# Tuning an antibody Fv against Immunity protein 41

Target, Immunity protein 41 from Herbaspirillum: MDICSANLYRNLPGSQDWEGSFYERLVEYGVWDDAEFWKLHSDLIHIAQAIDSDTIEREIALAVMRLYIKISSLISAHFRPNDIYSIEDLSELQISARKERLDLAVIGVFSGEILGEERFDLRNPLL

Starting Fv, numbered sequentially along each chain: VH: EVQLVESGGGLVKPGGSLRLSCAASGFDFSYFWMHWVRQTPEKRLEWVATIKRKNGKTYFPDSVKGRFTISRDNAKNSLYLQMNSLRAEDTAVYYCARWRKSNEGPNPSHREVWGQGTTVTVSS VL: DIVMTQTPLSLSVTPGQPASISCKSSQRLLDSMMDYLLNWYLQKPGQSPQLLIYYASERSSGVPDRFSGSGSGTDFTLKISRVEAEDVGVYYCMQLLEAPLTFGGGTKVEIK

Computed backbone of the complex, before any changes:
């Protein structure tokens, strides 16, 4: 569990490695960095697979939910007509596809239900 | 050290034009969204323009829309504000600024930065 | 447009005493259920504005802990626990929720 969560924790602003993370690039520059996104996604999937009980550590649950809410807020801002914030160089469909991958990975952490990569057109190349 | 230095301010007649420049140094200019903000003689702060990392996506308030254009040259680390059809109410100190949405993170070189300002006076 | 209303317009404070500045927005400033998109700035005499507080309550790096921001919804407050001579200037709030980005009218803080 500890090593497989490094990309998750990098995305939290308190991390020494936060600059260059998926979240930092998204919030500050409007850049959806696919390479960093898939590292984060892989950690979420790995965490979901590693949990084999009915319980999840509060620290991990909080990290996942804080990051999910922040990313979801930025996607909402992108589609809000009067918001200055926007995500660069992705179409509405490309953003929706990436949101689907994030949503299902986050749900998977809490449910233990993980869909195989073959179910998606947009696949994590690290899996 | 991170610096923003504005230039191009001056006295201009109503209806005239003026081009402001902002020279950036000490950071990777091409990564950052850039802004122009003005301060009126009454000390009110007014947002004037925003440009994303490229020249394609720009934003303006209604008070200057259609009269002002913001652009950038990432190769020259420079930001520009072209002001046309100037009015007396455009008289202000114009600041260029590097804002971040969250200002999170420990790196001092990535913090919000304002220039020193350049004065534009629109008067007959 | 989101209107930002600051009170008081000016404030005279004895050194070492607290100060409180109010900023009210015409709309709720919550972007998600976690973040209020409101900044506070200080403009010292002869200087450009500098960021003090972001997300309504988070101090920018290097800002002394005598500055604190609070509030929710439409009502926001900047407090200075002990005013020092270097805190003199004009304080502004600004909303970042939607364009046009708008500032409060400013609050001048002086030492008496």
């Amino acid at each position: 569990m500890d090593i497989c969560s490094a990309n998750l924790y990098r995305n939290l602003p308190g991390s020494q490695d936060w600059e260059g993370s998926f979240y930092e690039r998204l919030v500050e520059y409007g850049v959806w960095d696919d390479a960093e996104f898939w590292k984060l996604h892989s950690d979420l999937i790995h965490i979901a697979q590693a949990i084999d009980s009915d319980t999840i550590e509060r620290e991990i649950a909080l990290a996942v939910m804080r990051l999910y809410i922040k990313i979801s807020s930025l996607i909402s801002a992108h589609f809000r007509p009067n918001d200055i914030y926007s995500i660069e160089d992705l179409s509405e469909l490309q953003i929706s596809a990436r949101k689907e991958r994030l949503d299902l990975a986050v749900i998977g952490v809490f449910s233990g239900e993980i869909l195989g990569e073959e179910r998606f057109d947009l696949r994590n190349p690290l899996l | 050290e991170v610096q923003l230095v504005e230039s191009g301010g001056g006295l201009v007649k109503p209806g005239g034009s003026l081009r402001l420049s902002c020279a950036a140094s000490g950071f990777d200019f091409s990564y950052f969204w850039m802004h122009w903000v003005r301060q009126t003689p009454e000390k009110r702060l007014e947002w004037v323009a925003t440009i994303k990392r490229k020249n394609g996506k720009t934003y303006f308030p209604d008070s200057v829309k259609g009269r002002f254009t913001i652009s950038r040259d990432n190769a020259k680390n420079s930001l520009y504000l072209q002001m046309n059809s100037l009015r007396a109410e455009d008289t202000a100190v114009y600041y260029c600024a590097r804002w971040r949405k969250s200002n999170e993170g420990p790196n001092p070189s990535h913090r919000e930065v304002w220039g020193q300002g350049t004065t534009v006076t629109v008067s007959s | 447009d989101i209107v930002m209303t600051q009170t008081p317009l000016s404030l005279s404070v004895t050194p070492g005493q607290p100060a409180s500045i109010s900023c009210k927005s015409s709309q709720r400033l919550l972007d998600s259920m976690m973040d209020y998109l409101l900044n506070w700035y200080l403009q010292k005499p002869g200087q450009s504005p500098q960021l003090l507080i972001y997300y309504a309550s988070e101090r920018s790096s290097g800002v002394p802990d005598r500055f604190s921001g609070s509030g929710s919804g439409t009502d926001f407050t900047l407090k200075i626990s002990r005013v020092e001579a270097e805190d003199v200037g004009v304080y502004y709030c600004m909303q970042l929720l939607e364009a046009p980005l708008t500032f409060g009218g400013g609050t001048k803080v002086e030492i008496k």

All structures and outcomes here were predicted by a model, and none was verified by measurement.

## 1. Heavy-chain Tyr31

The candidate with leucine in place of heavy-chain Tyr31 was predicted to bind about as strongly as the starting design, which remained the parent. Both side chains rested against target Tyr29, suggesting that this contact did not need an aromatic ring.

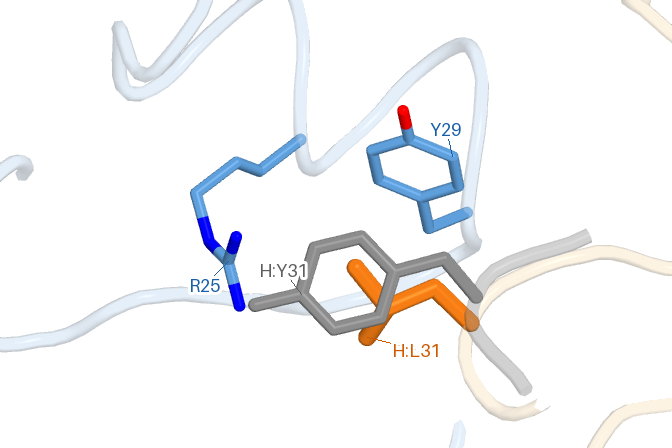
Leucine (orange) in place of heavy-chain Tyr31 (gray), with target Arg25 and Tyr29 (blue). These views use one predicted model apiece and draw its polar contacts as dashes; the text goes by what most predictions agree on, which may be fewer bonds.

## 2. Heavy-chain Asn107

Per the model, proline in place of heavy-chain Asn107 moved binding downward, and the parent stayed. Asparagine had hydrogen-bonded to target Glu19 through both backbone and side chain, whereas proline made no lasting contact. Proline lacks a backbone NH and restricts loop shape, either of which could explain the loss.

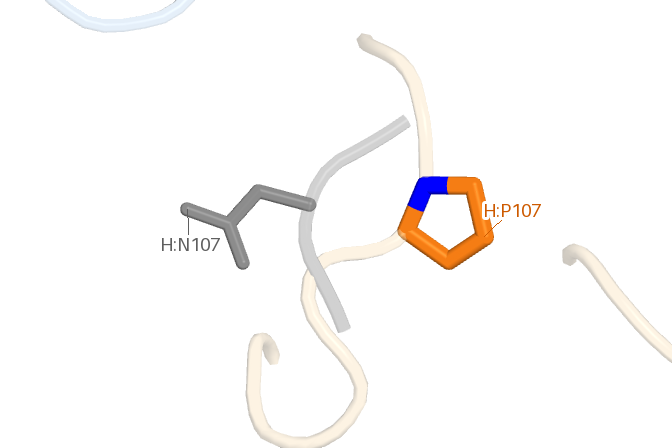
Proline in place of heavy-chain Asn107, with the parent overlaid on the new pose.

## 3. Heavy-chain Asn107 and light-chain Leu97

Given serine in place of heavy-chain Asn107 and isoleucine in place of light-chain Leu97, the model expected essentially unaltered binding. Neither was kept. Serine lost the side-chain hydrogen bond to target Glu19 but preserved the backbone one, which may have mattered more. Isoleucine, like leucine, only grazed the target.

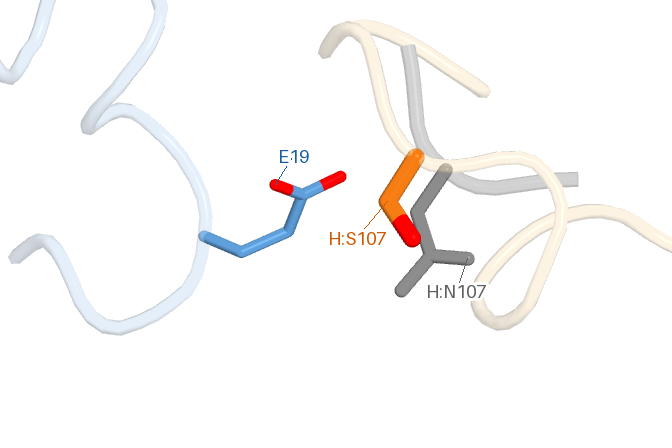
Serine in place of heavy-chain Asn107, with target Glu19.

## 4. Light-chain Met33

The candidate with alanine in place of light-chain Met33 was predicted to bind more strongly, and became the parent. Methionine had found no stable contact from this CDR-L1 position. Alanine lay against target Lys70, and its backbone hydrogen-bonded to target Ser73. Light-chain Ser32 also took over a bond to that serine from light-chain Asp31. The smaller side chain probably let the loop settle against the target helix.

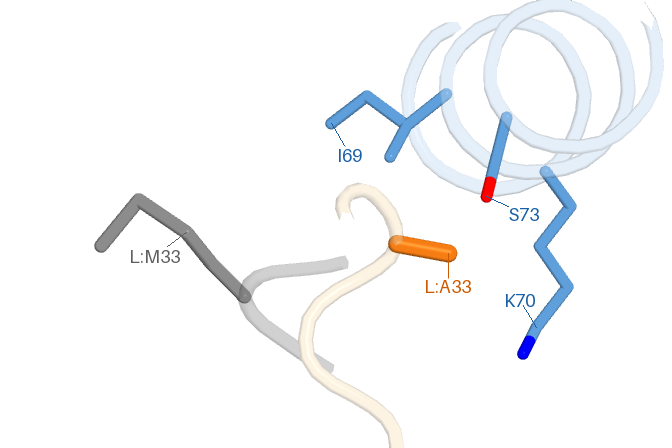
Alanine in place of light-chain Met33, with target Ile69, Lys70 and Ser73 and the parent overlaid on the new pose.

## 5. Light-chain Leu29 and Leu97

With valine in place of light-chain Leu29 and tyrosine in place of light-chain Leu97, modelled binding moved upward, and both were carried forward. Leu97, in CDR-L3, had merely brushed target Asp83, while tyrosine packed against target Arg80 and hydrogen-bonded to it through its own backbone. Aromatic rings pair well with arginine, making this a plausible source of the gain. Position 29 had no steady contact before or after, but an indirect contribution could not be excluded.

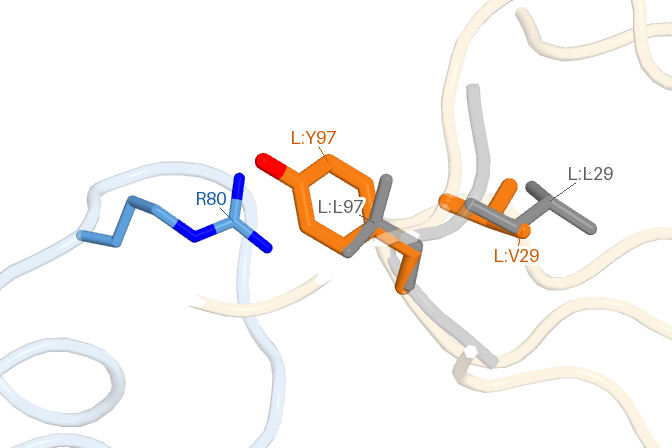
Tyrosine and valine in place of light-chain Leu97 and Leu29, respectively, with target Arg80.

## 6. Light-chain Tyr97

Given phenylalanine in place of light-chain Tyr97, the model expected much the same binding, so tyrosine stayed. The ring still leaned on target Arg80, although the backbone hydrogen bond disappeared. Neither that bond nor the hydroxyl seemed essential.

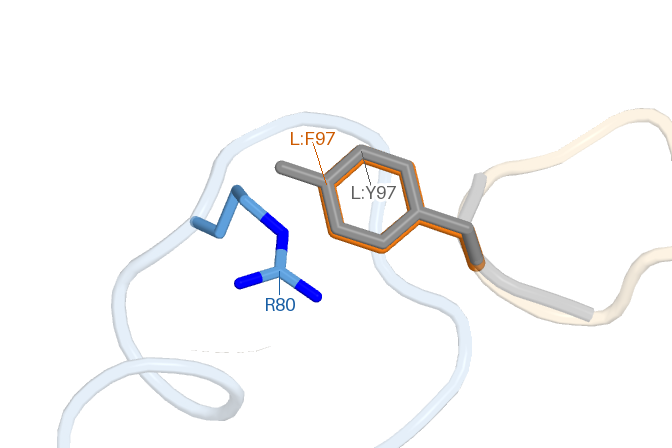
Phenylalanine in place of light-chain Tyr97, with target Arg80.

## 7. Heavy-chain Thr50 and Arg100

The candidate with valine in place of heavy-chain Thr50 and lysine in place of heavy-chain Arg100 was predicted to bind about as strongly as the parent, and was set aside. Valine gave up a faint contact with target Ile84. Lysine, in CDR-H3, lost arginine's salt bridges to target Glu24 and Glu28 but still lay against the latter. A long, positive side chain may have been enough for this acidic patch.

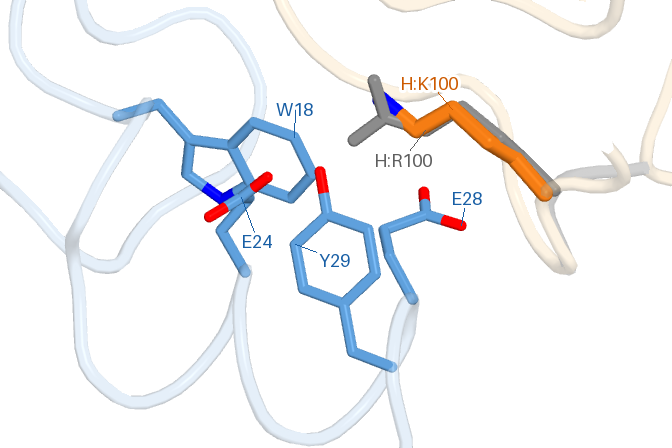
Lysine in place of heavy-chain Arg100, with target Trp18, Glu24, Glu28 and Tyr29.

## 8. Heavy-chain Lys52

Per the model, asparagine in place of heavy-chain Lys52 moved binding neither up nor down, and lysine stayed. This CDR-H2 position lost its hydrogen bonds to target Ser86 and the backbone of target Ile84. Heavy-chain Tyr59 gained a bond to that backbone and heavy-chain Trp33 packed against the same isoleucine, perhaps compensating.

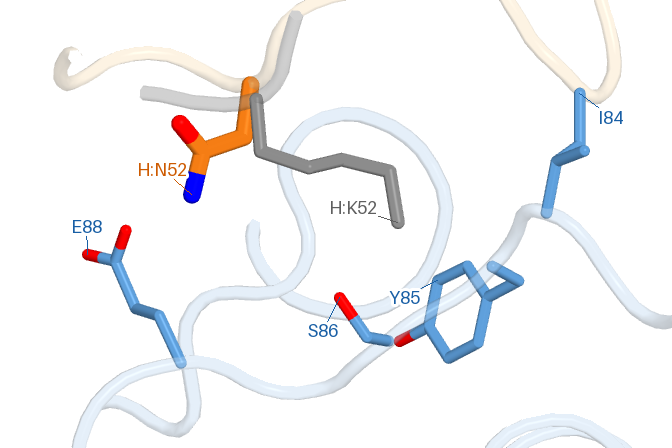
Asparagine in place of heavy-chain Lys52, with target Ile84, Tyr85, Ser86 and Glu88.

## 9. Heavy-chain Lys54

Given threonine in place of heavy-chain Lys54, the model expected roughly unaltered binding, and the parent was retained. Lysine's salt bridge to target Asp89 vanished, and threonine made no steady contact. Charged pairs often do little more than repay the cost of shedding water, which may have applied here.

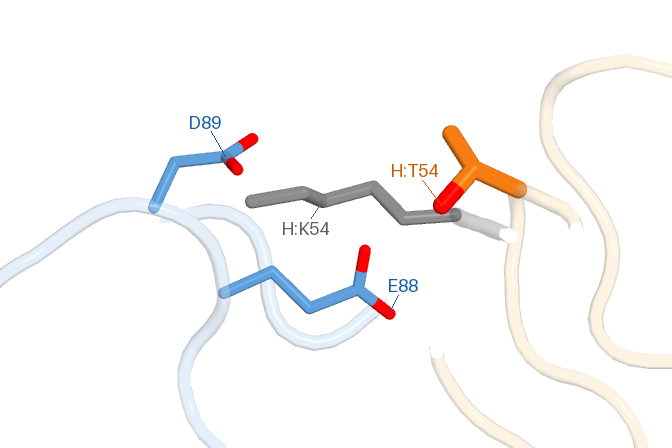
Threonine in place of heavy-chain Lys54, with target Glu88 and Asp89.

## 10. Heavy-chain Tyr31 and Ser102, light-chain Ala99

The candidate with leucine in place of heavy-chain Tyr31, asparagine in place of heavy-chain Ser102 and valine in place of light-chain Ala99 was predicted to bind more strongly. It became the parent.

Asparagine preserved serine's hydrogen bonds to target Glu28 and also reached target Trp18. Valine kept the backbone-to-backbone bond with target Asn82 while adding packing against that residue and target Ile84. Leucine stayed on target Tyr29 but lost tyrosine's hydrogen bond to target Arg25. Since leucine alone had been neutral earlier, the fuller packing at the other two positions was the likelier cause, though neither change was isolated.

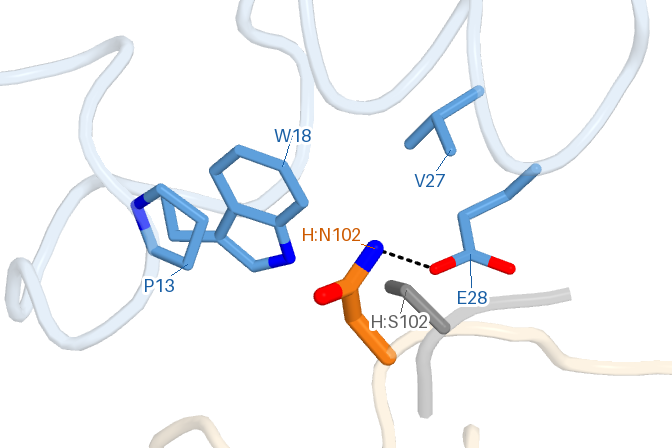
Asparagine in place of heavy-chain Ser102, with target Pro13, Trp18, Val27 and Glu28.

## 11. Heavy-chain Phe32, Arg53 and Trp99

With glycine in place of Phe32, leucine in place of Arg53 and glutamate in place of Trp99, all heavy-chain changes, modelled binding stayed about level. None was kept. Glycine only skimmed target Tyr29, where phenylalanine had packed. Leucine lost arginine's contacts with target Tyr29, Val31 and Glu88, and glutamate lost tryptophan's contact with target Glu28. Heavy-chain Trp33 picked up some packing, but the contacts did not explain why so much loss was tolerated.

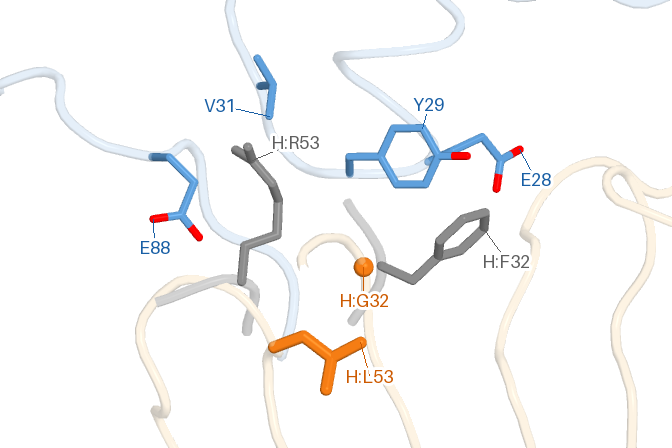
Leucine and glycine in place of heavy-chain Arg53 and Phe32, respectively, with target Glu28, Tyr29, Val31 and Glu88.

## 12. Heavy-chain Asn103 and Asn107, light-chain Val99

Given arginine in place of heavy-chain Asn103, aspartate in place of heavy-chain Asn107 and alanine in place of light-chain Val99, the model expected diminished binding, and the parent stood. Alanine surrendered valine's packing against target Asn82 and Ile84. Aspartate brought a like charge up to target Glu19, while arginine hardly reached target Glu28. Heavy-chain Asn102 also lost its side-chain bond to target Glu28. Lost contacts and repulsion were both plausible causes, and could not be separated.

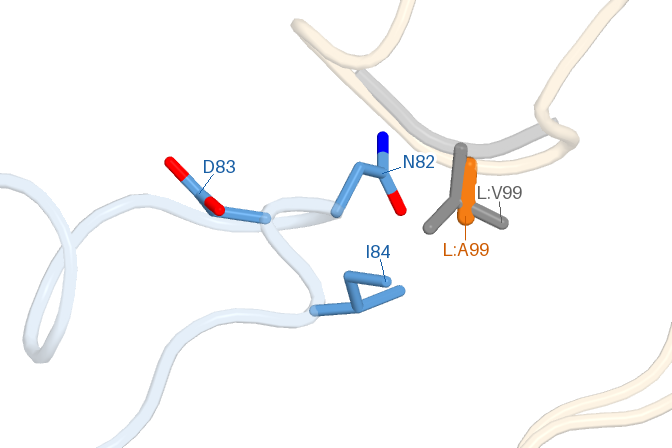
Alanine in place of light-chain Val99, with target Asn82, Asp83 and Ile84.

## 13. Heavy-chain Lys52 and Trp99

The candidate with threonine in place of heavy-chain Lys52 and glutamine in place of heavy-chain Trp99 was predicted to bind less strongly, and was dropped. Threonine traded hydrogen bonds with target Ile84 and Ser86 for one with target Glu88. Target Glu28 lost both the tryptophan's packing and its salt bridge with heavy-chain Arg100. Each position had tolerated a different replacement earlier, so the cost may have come from these particular residues or their combination.

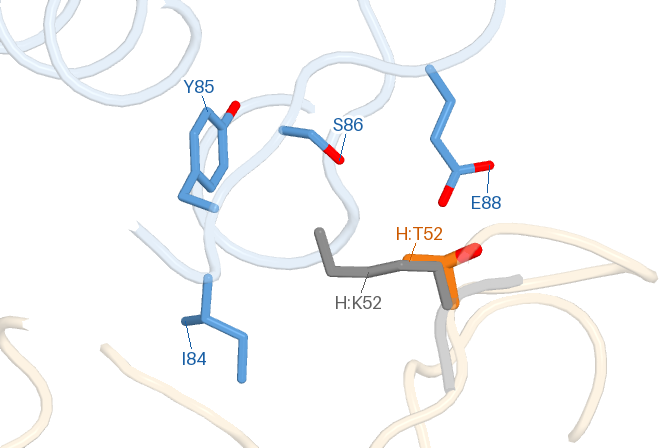
Threonine in place of heavy-chain Lys52, with target Ile84, Tyr85, Ser86 and Glu88.

## 14. Heavy-chain Arg100

Per the model, asparagine in place of heavy-chain Arg100 moved binding downward, so arginine stayed. Salt bridges to target Glu24 and Glu28 and a hydrogen bond to target Tyr29 gave way to a hydrogen bond with target Glu28. Neighbouring heavy-chain Lys101 and Asn102 lost contacts too. Lysine had been tolerated without the salt bridges, so asparagine's shortcoming was probably its lack of charge, reach or both.

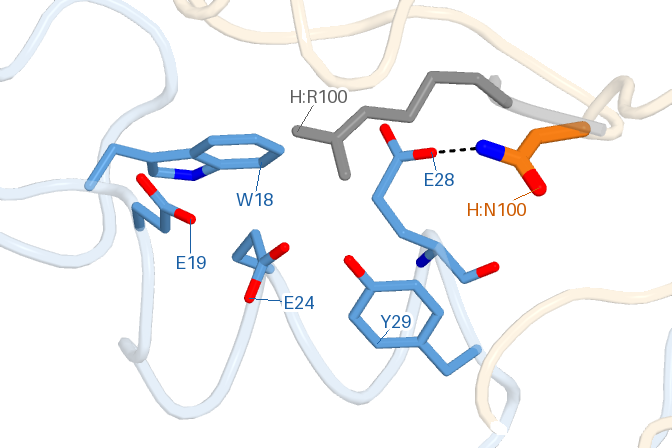
Asparagine in place of heavy-chain Arg100, with target Trp18, Glu19, Glu24, Glu28 and Tyr29.

## What this target wants from a binder

Candidate 10 was the best overall, predicted to bind far better than the start: VH: EVQLVESGGGLVKPGGSLRLSCAASGFDFSLFWMHWVRQTPEKRLEWVATIKRKNGKTYFPDSVKGRFTISRDNAKNSLYLQMNSLRAEDTAVYYCARWRKNNEGPNPSHREVWGQGTTVTVSS VL: DIVMTQTPLSLSVTPGQPASISCKSSQRVLDSAMDYLLNWYLQKPGQSPQLLIYYASERSSGVPDRFSGSGSGTDFTLKISRVEAEDVGVYYCMQLYEVPLTFGGGTKVEIK

Its changes were heavy-chain Leu31 and Asn102, and light-chain Val29, Ala33, Tyr97 and Val99.

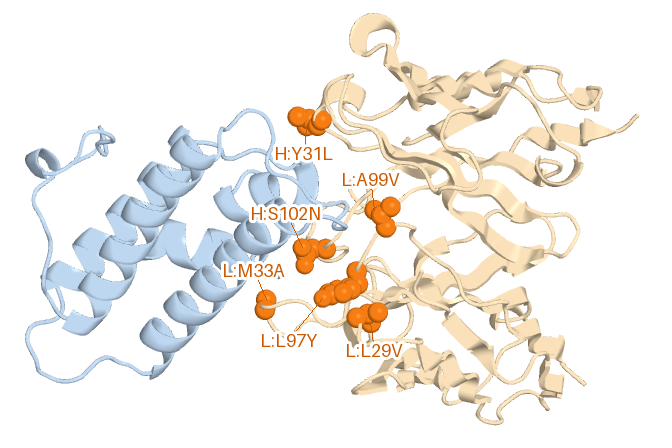
The final complex, with the target pale blue, the binder pale orange and the changed side chains as orange spheres.

On the heavy chain, the predictions favored a long, positive side chain at 100, facing target Glu24 and Glu28. The best design also had a hydrogen-bonding residue at 102 long enough to reach target Trp18. Heavy-chain Trp33 covered target Tyr29 and Tyr85 but was never varied, while heavy-chain positions 31 and 54 accepted the alternatives tried.

On the light chain, they favored a small residue at 33, against the target helix around Lys70 and Ser73. Gains from combined changes also pointed to an aromatic ring at 97 beside target Arg80, and a branched hydrophobic residue at 99 against target Asn82 and Ile84.

The predictions argued against proline at heavy-chain 107 and a short, neutral residue at heavy-chain 100. Less certainly, they discouraged shrinking light-chain Val99, placing an acid beside target Glu19, and pairing heavy-chain Thr52 with Gln99.